# Designing a minibinder for a peptidoglycan binding-like domain

The target is a peptidoglycan binding-like domain-containing protein from Hyphomicrobiales, possibly just one domain of it. Its site spans helices, strands and loops, mixing aromatic and charged side chains.

Target sequence: MAKILDFTDDQIFFTVTMGVGPGRANNRDDVTLVQYYLNLWISHESVAAERRQFGEGARQLLATDGIIGPKTKARIKMFELWMNDMDPKRRGDGCIDRMPNDRPGYQRADGSSGVCMIFYLNQYVVEFYEPVYGNLLNLTRRPDFPPRLRSLVNRYSARVA

Starting 94-residue minibinder: RRRRRRLSAEARAIIASRLEIASNFARSNGNSELIPFLEEAVDDSDREDSRRRLKSLLANSGADPSVAGKIYFLFYLVLLLLAYFEREEEEEEE

Modelled complex:
């Protein structure tokens, strides 16, 4: 149920369709994608200080099994804290929701603005793992790319061929 | 002839809000010298060059690597949103 999104400037992203977190559908493809993106985030040297601050458990990568458990929930919270350091007014609910209308940002009723968490994850992965082309289909070449997401990639590749 | 910024009021508000966050973070970490660069880069059509120049400025700044990575992340976010919203306007015209 996760999907591939043709973004802009030839960039291709993966995104969730039903959402991940407490009270969300937590379909296995969405959860697998979030787990994989969080593994890429926590593994990068640009977050080494945060990894140390979060403690020994932060060094253990999530199983990309599509099952939301305590470790996945804690890792979502770690990412929310990382974002909070940059944007102190940001409030997290432990969820990574779909982008409404596939738009990365929104305005709230009070006129304030926000950006979707899944877009922050995509932006991080593009910049730190695929900065030349921004095409996240290239992640399929990594040995850590989750097998569960391959049918999604295969359907996308067949459709654009 | 360069394509002018043609952003909806909503898109402009989102961009302005994210630029303010990036600027506030840079200021609070002692990197206020980057704020004029961030503001100028938003108006620049060569976003890839702006991105490379920011990496160079941060590498030479002496900033803590975690802080530098976050400033770069926040700036890159602004550039991606600009590209998205400009593409969205182009598609609506077509």
């Amino acid at each position: 149920m996760a999907k591939i999104l043709d973004f802009t400037d030839d960039q291709i992203f993966f995104t969730v369709t039903m959402g991940v977190g407490p009270g969300r559908a937590n379909n296995r493809d969405d959860v697998t994608l979030v787990q994989y993106y969080l593994n890429l985030w926590i593994s990068h040297e640009s977050v080494a200080a945060e990894r140390r601050q979060f403690g020994e458990g932060a060094r253990q990568l999530l199983a990309t099994d599509g099952i939301i458990g305590p470790k996945t929930k804690a890792r979502i919270k770690m990412f929310e804290l990382w974002m909070n350091d940059m944007d102190p007014k940001r409030r997290g609910d432990g969820c990574i929701d779909r982008m409404p209308n596939d738009r990365p940002g929104y305005q709230r009723a009070d006129g304030s603005s926000g950006v979707c968490m899944i877009f922050y994850l995509n932006q991080y992965v593009v910049e730190f793992y695929e900065p030349v082309y921004g095409n996240l289909l290239n992640l399929t070449r990594r040995p850590d790319f989750p097998p569960r997401l391959r049918s999604l990639v295969n359907r996308y590749s067949a459709r654009v061929a | 002839r360069r394509r002018r910024r043609r952003l909806s009021a909503e898109a402009r508000a989102i961009i302005a809000s994210r630029l303010e966050i990036a600027s506030n973070f840079a200021r609070s970490n002692g990197n206020s010298e980057l704020i004029p660069f961030l503001e100028e880069a938003v108006d620049d059509s060569d976003r890839e060059d702006s991105r490379r120049r920011l990496k160079s400025l941060l590498a030479n700044s002496g900033a803590d690597p975690s802080v530098a990575g976050k400033i770069y992340f926040l700036f890159y976010l602004v550039l991606l949103l600009l590209a998205y919203f400009e593409r969205e306007e182009e598609e609506e015209e077509e």

All structures and outcomes here are computed, and none has been tested experimentally. Each trial mutates the best design so far and is compared with it.

## Helix 4 along the site

Binder Y84 rests against target F7, R103 and P104 and hydrogen-bonds to the D102 backbone. Does Y84→F reduce affinity for the target?

No, predicted affinity seems steady. Phenylalanine loses the hydrogen bond but keeps the packing, suggesting that the hydroxyl is dispensable. Y84 stays.

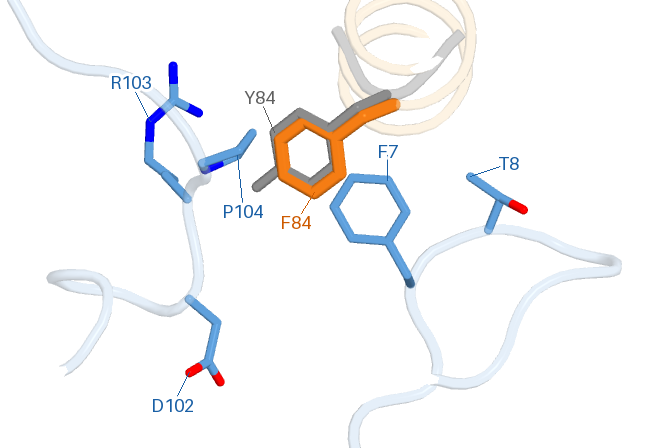
Y84→F near target F7, D102, R103 and P104, with the old side chain gray, the new one orange and target residues blue. Only one of the repeated predictions is pictured each time, with dashes for its possible hydrogen bonds; the text goes by what most predictions agree on, which may be fewer bonds.

Binder Y76 hydrogen-bonds to target Q11 and lies against Q123, V126 and E127. Does Y76→M damage binding?

It doesn't; predicted binding improves, and this becomes the best design so far. Methionine touches only E127, while binder L80 gains target F13 and binder Y72 bonds to the E127 backbone. Some contacts elsewhere disappear, but a slimmer, flexible side chain may let the helix settle better.

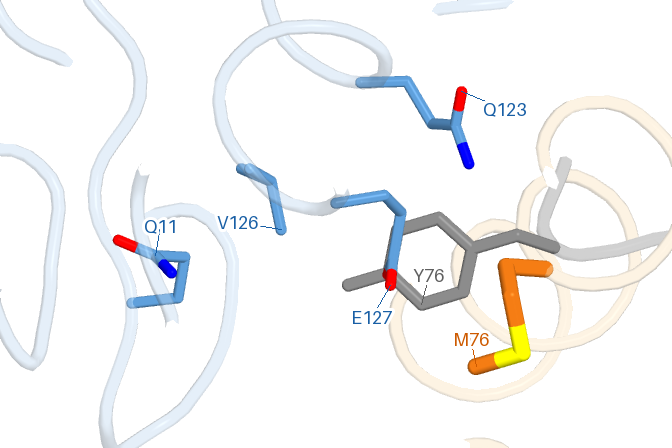
Y76→M near target Q11, Q123, V126 and E127.

With M76 in place, binder Y84 touches just target F7 and P104. After Y84→F, does the binder hold on more or less avidly?

Apparently neither; modelled binding looks unchanged. Phenylalanine keeps both contacts and adds R103, so the ring again seems sufficient. The mutation is set aside.

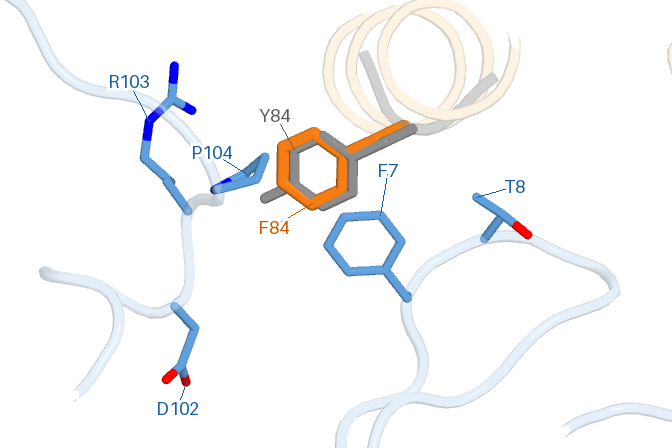
Y84→F beside target F7, R103 and P104.

## The end of helix 4

Binder F85 only grazes target R103 and P104. Does F85→T raise binding?

It doesn't; predicted binding is flat. Threonine makes no lasting target contact, and the ring probably contributed little. F85 remains.

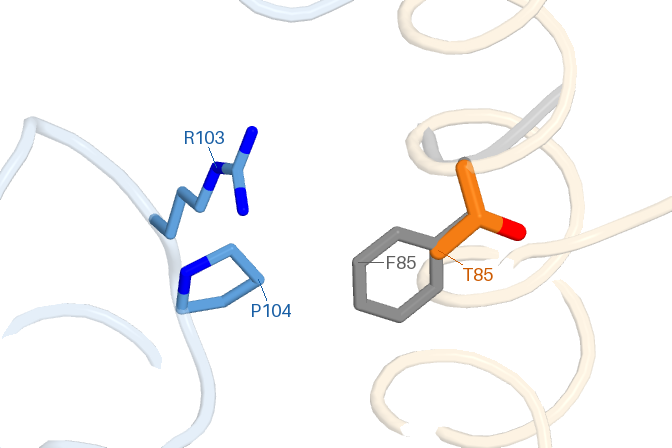
F85→T near target R103 and P104.

Binder E88 forms a salt bridge with target R103. Does E88→Q weaken affinity?

No, computed affinity appears to hold. Neutral glutamine loses the bridge and finds no stable partner. The pair may be worth little because water competes for charges at an interface's edge. E88 is retained.

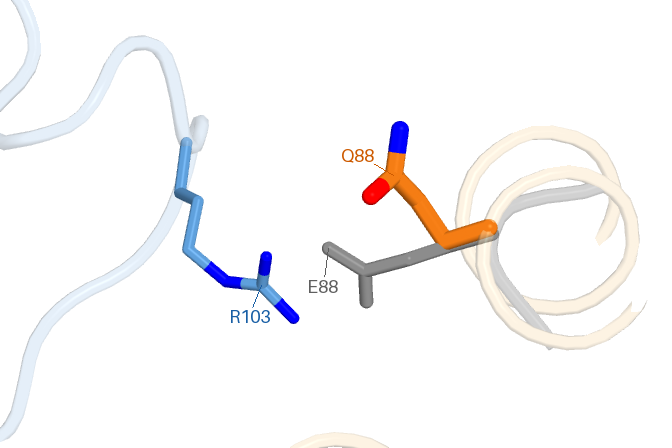
E88→Q near target R103.

Does E88→W, which puts a bulky ring in place of that same partner for target R103, harm binding?

It doesn't; binding is predicted to be stable. Tryptophan lies against target D6 and hydrogen-bonds to the F7 backbone. Since glutamine does as well without these contacts, the position seems simply tolerant. E88 stays again.

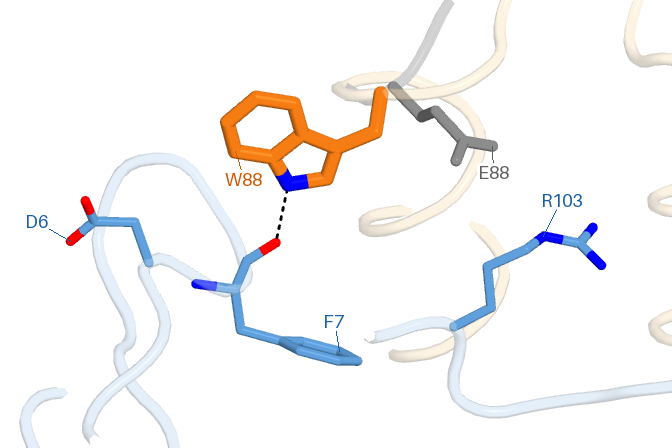
E88→W near target D6, F7 and R103.

## Helix 4 around the target's aromatic residues

Binder L77 sits against target F119, Y120 and Q123. After L77→S, is binding more or less avid?

More avid, the prediction suggests, and S77 joins M76 in the best design so far. Serine keeps F119 and Q123 but loses Y120. The backbone hydrogen bond to target Q123 shifts from binder F73 to M76. Removing a greasy side chain often costs binding, but here leucine may have crowded the surface.

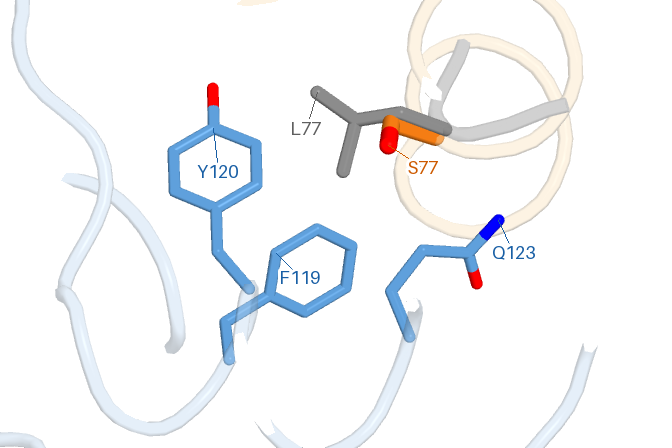
L77→S near target F119, Y120 and Q123.

In this design, binder Y84 again meets target F7, R103 and P104 and bonds to the D102 backbone. Does Y84→F raise binding now?

It doesn't; modelled binding is level. Only the hydrogen bond goes, so the hydroxyl looks optional in all three backgrounds. Tyrosine is kept.

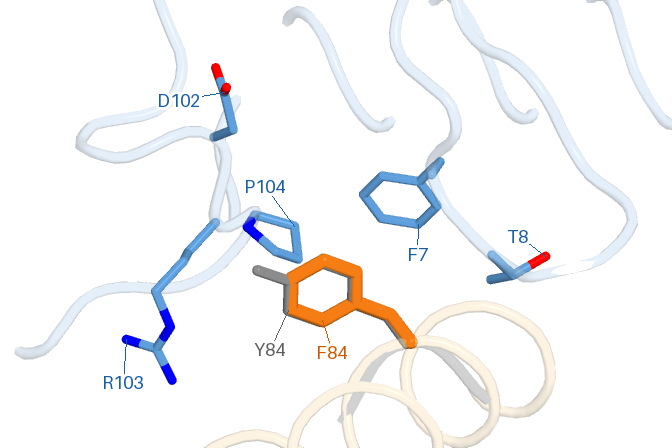
Y84→F among target F7, D102, R103 and P104.

## Helices 1, 3 and 4 across the site

Binder F25, in helix 1, leans on target D85 and M86. Does F25→Y reduce affinity?

No, predicted affinity seems much the same. Tyrosine keeps both contacts, and its hydroxyl presumably has room without finding a partner. F25 stays.

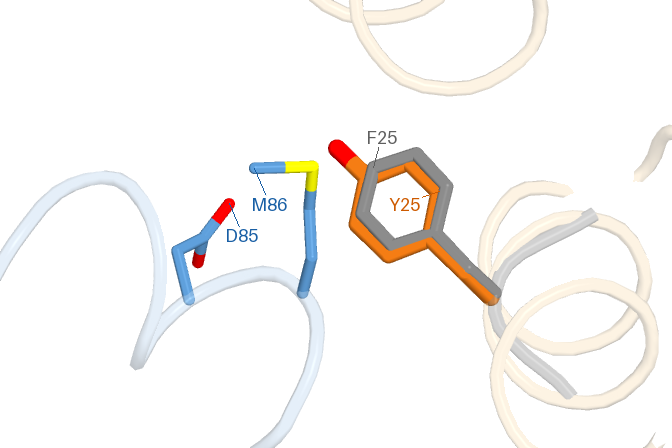
F25→Y near target D85 and M86.

Binder L80, in helix 4, nestles among target F7, Q11, F13 and F119. Does L80→M damage binding?

It doesn't; computed binding is stable. Methionine trades F13 for Q123 and keeps the rest, so either nonpolar chain appears to fill this space. L80 remains.

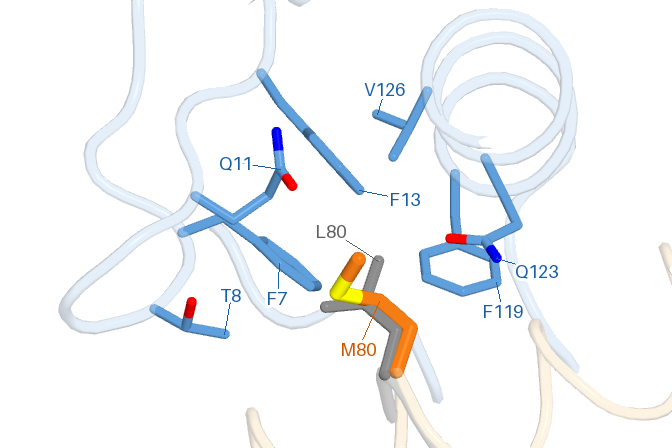
L80→M near target F7, Q11, F13, F119 and Q123.

Binder R51, in helix 3, pairs its charge with target E127. After R51→K, is the target bound more or less avidly?

Apparently neither, by prediction. Lysine preserves the salt bridge, which likely explains the tie. The mutation is not carried forward.

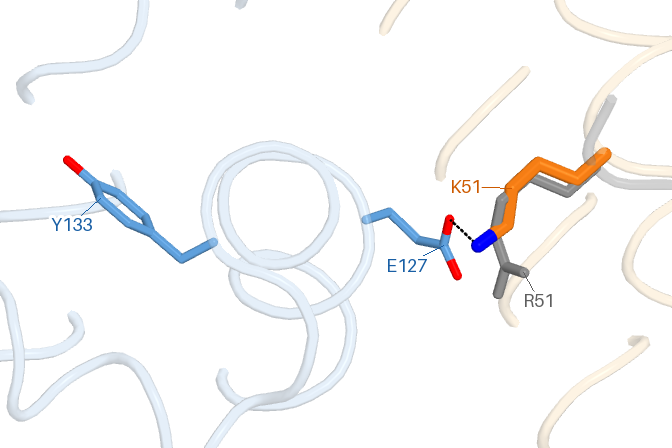
R51→K near target E127 and Y133.

Binder I21, in helix 1, touches target D87. Does I21→V strengthen binding?

It doesn't; predicted binding is flat. Valine still reaches D87, so isoleucine's extra carbon seems unnecessary. I21 is retained.

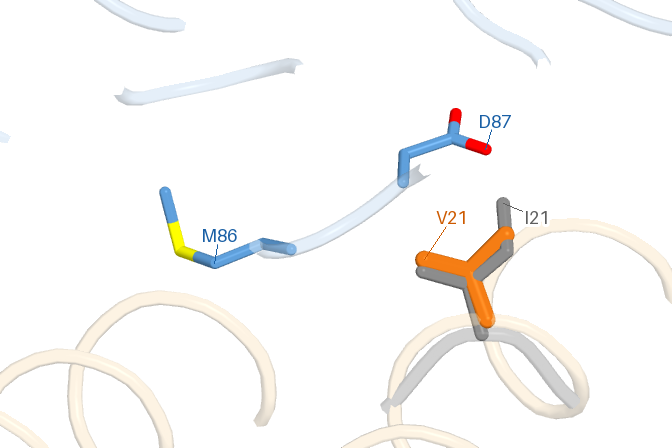
I21→V near target M86 and D87.

## Facing the target's N-terminal segment

Binder R87, in helix 4, lies against target D9 and forms a salt bridge with it. Does R87→K lower affinity?

No, modelled affinity seems steady. Lysine keeps the bridge and rests on target T8 instead, suggesting that either positive side chain serves. R87 stays.

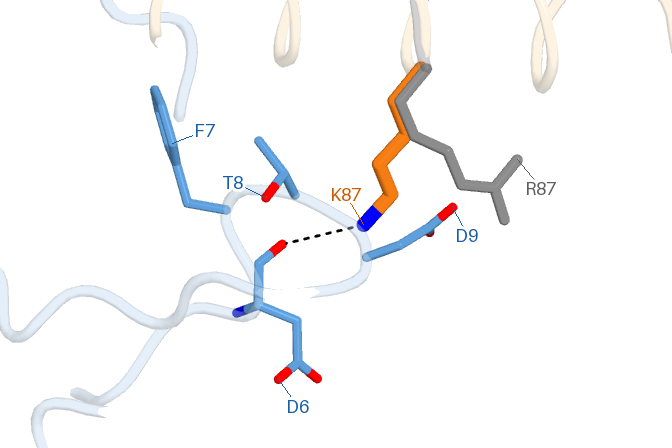
R87→K near target T8 and D9.

Binder R47, in helix 3, only brushes target T8, D10, Q11 and E127. Does R47→H hurt binding?

It doesn't; predicted binding holds. Histidine has no persistent target contact, and arginine probably offered little to lose. R47 remains.

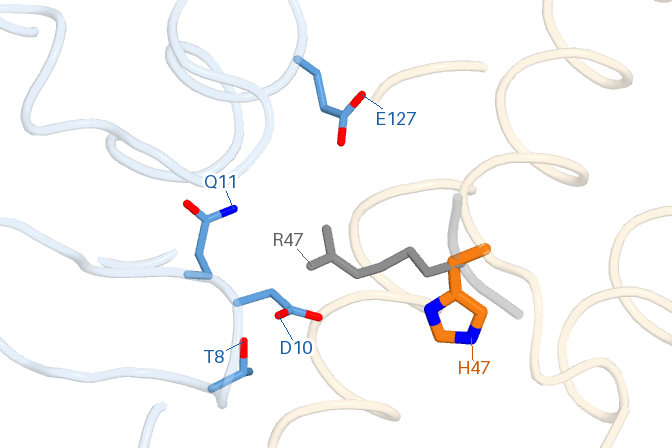
R47→H near target T8, D10, Q11 and E127.

Binder E48, also in helix 3, has no consistent contact with the target. After E48→W, is binding more or less avid?

Neither, it seems; computed binding looks unchanged. Tryptophan hydrogen-bonds to target D10 and packs against D10 and Y133. Why these contacts bring no gain is unclear. E48 is kept.

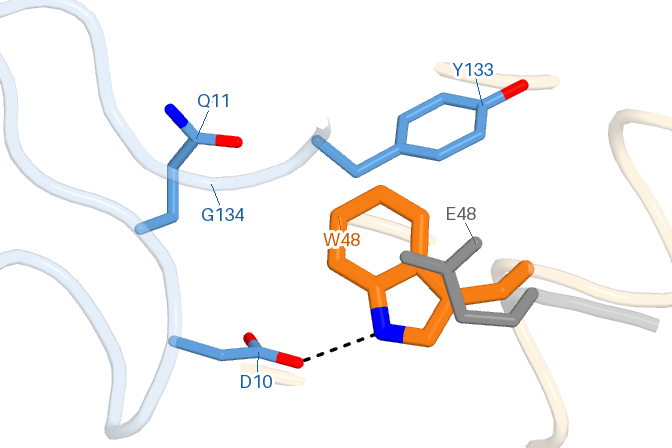
E48→W near target D10 and Y133.

## The whole interface

The overall best design carries Y76→M/L77→S. It is predicted to bind far better than the start, with a confidently modelled interface.

Final sequence: RRRRRRLSAEARAIIASRLEIASNFARSNGNSELIPFLEEAVDDSDREDSRRRLKSLLANSGADPSVAGKIYFLFMSVLLLLAYFEREEEEEEE

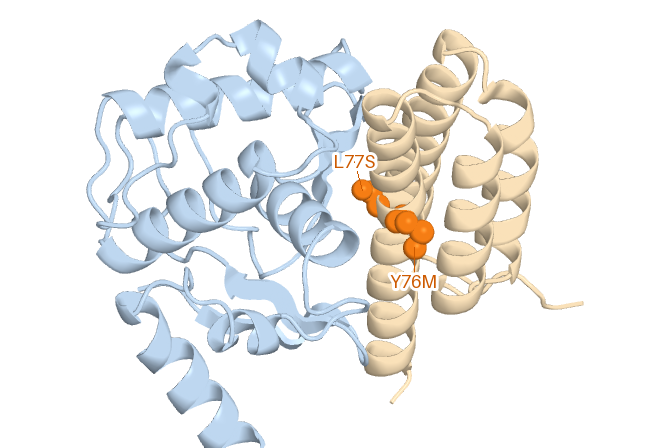
The final complex, with the target pale blue, the binder pale orange and the mutated side chains M76 and S77 as orange spheres.

The predictions favor a largely nonpolar face on binder helix 4. Its aromatic F73 meets target W82, M83, M86, Y120 and Y124, while L74 covers target M86 and L81 meets P104, V115 and F119. Around this face, binder K70 pairs with target E50 and D85, and binder Y72 hydrogen-bonds to E127. From helix 1, R18 pairs with target D87 and E10 with R103. These positions were never mutated, so their importance is inferred from contacts alone.

Among the tested binder positions, the predictions favor flexible methionine at 76 and small serine at 77. They accept leucine or methionine at 80, either phenylalanine or tyrosine at 25 and 84, isoleucine or valine at 21, and arginine or lysine at 51 and 87. Positions 47, 48, 85 and 88 tolerate quite different chemistry without predicted gain.

What the predictions disfavor is the bulkier tyrosine at 76 and leucine at 77, where helix 4 passes target Q123. Avoid choosing a side chain merely because it touches more of the target: at both positions, the one with fewer direct contacts gives better predicted binding.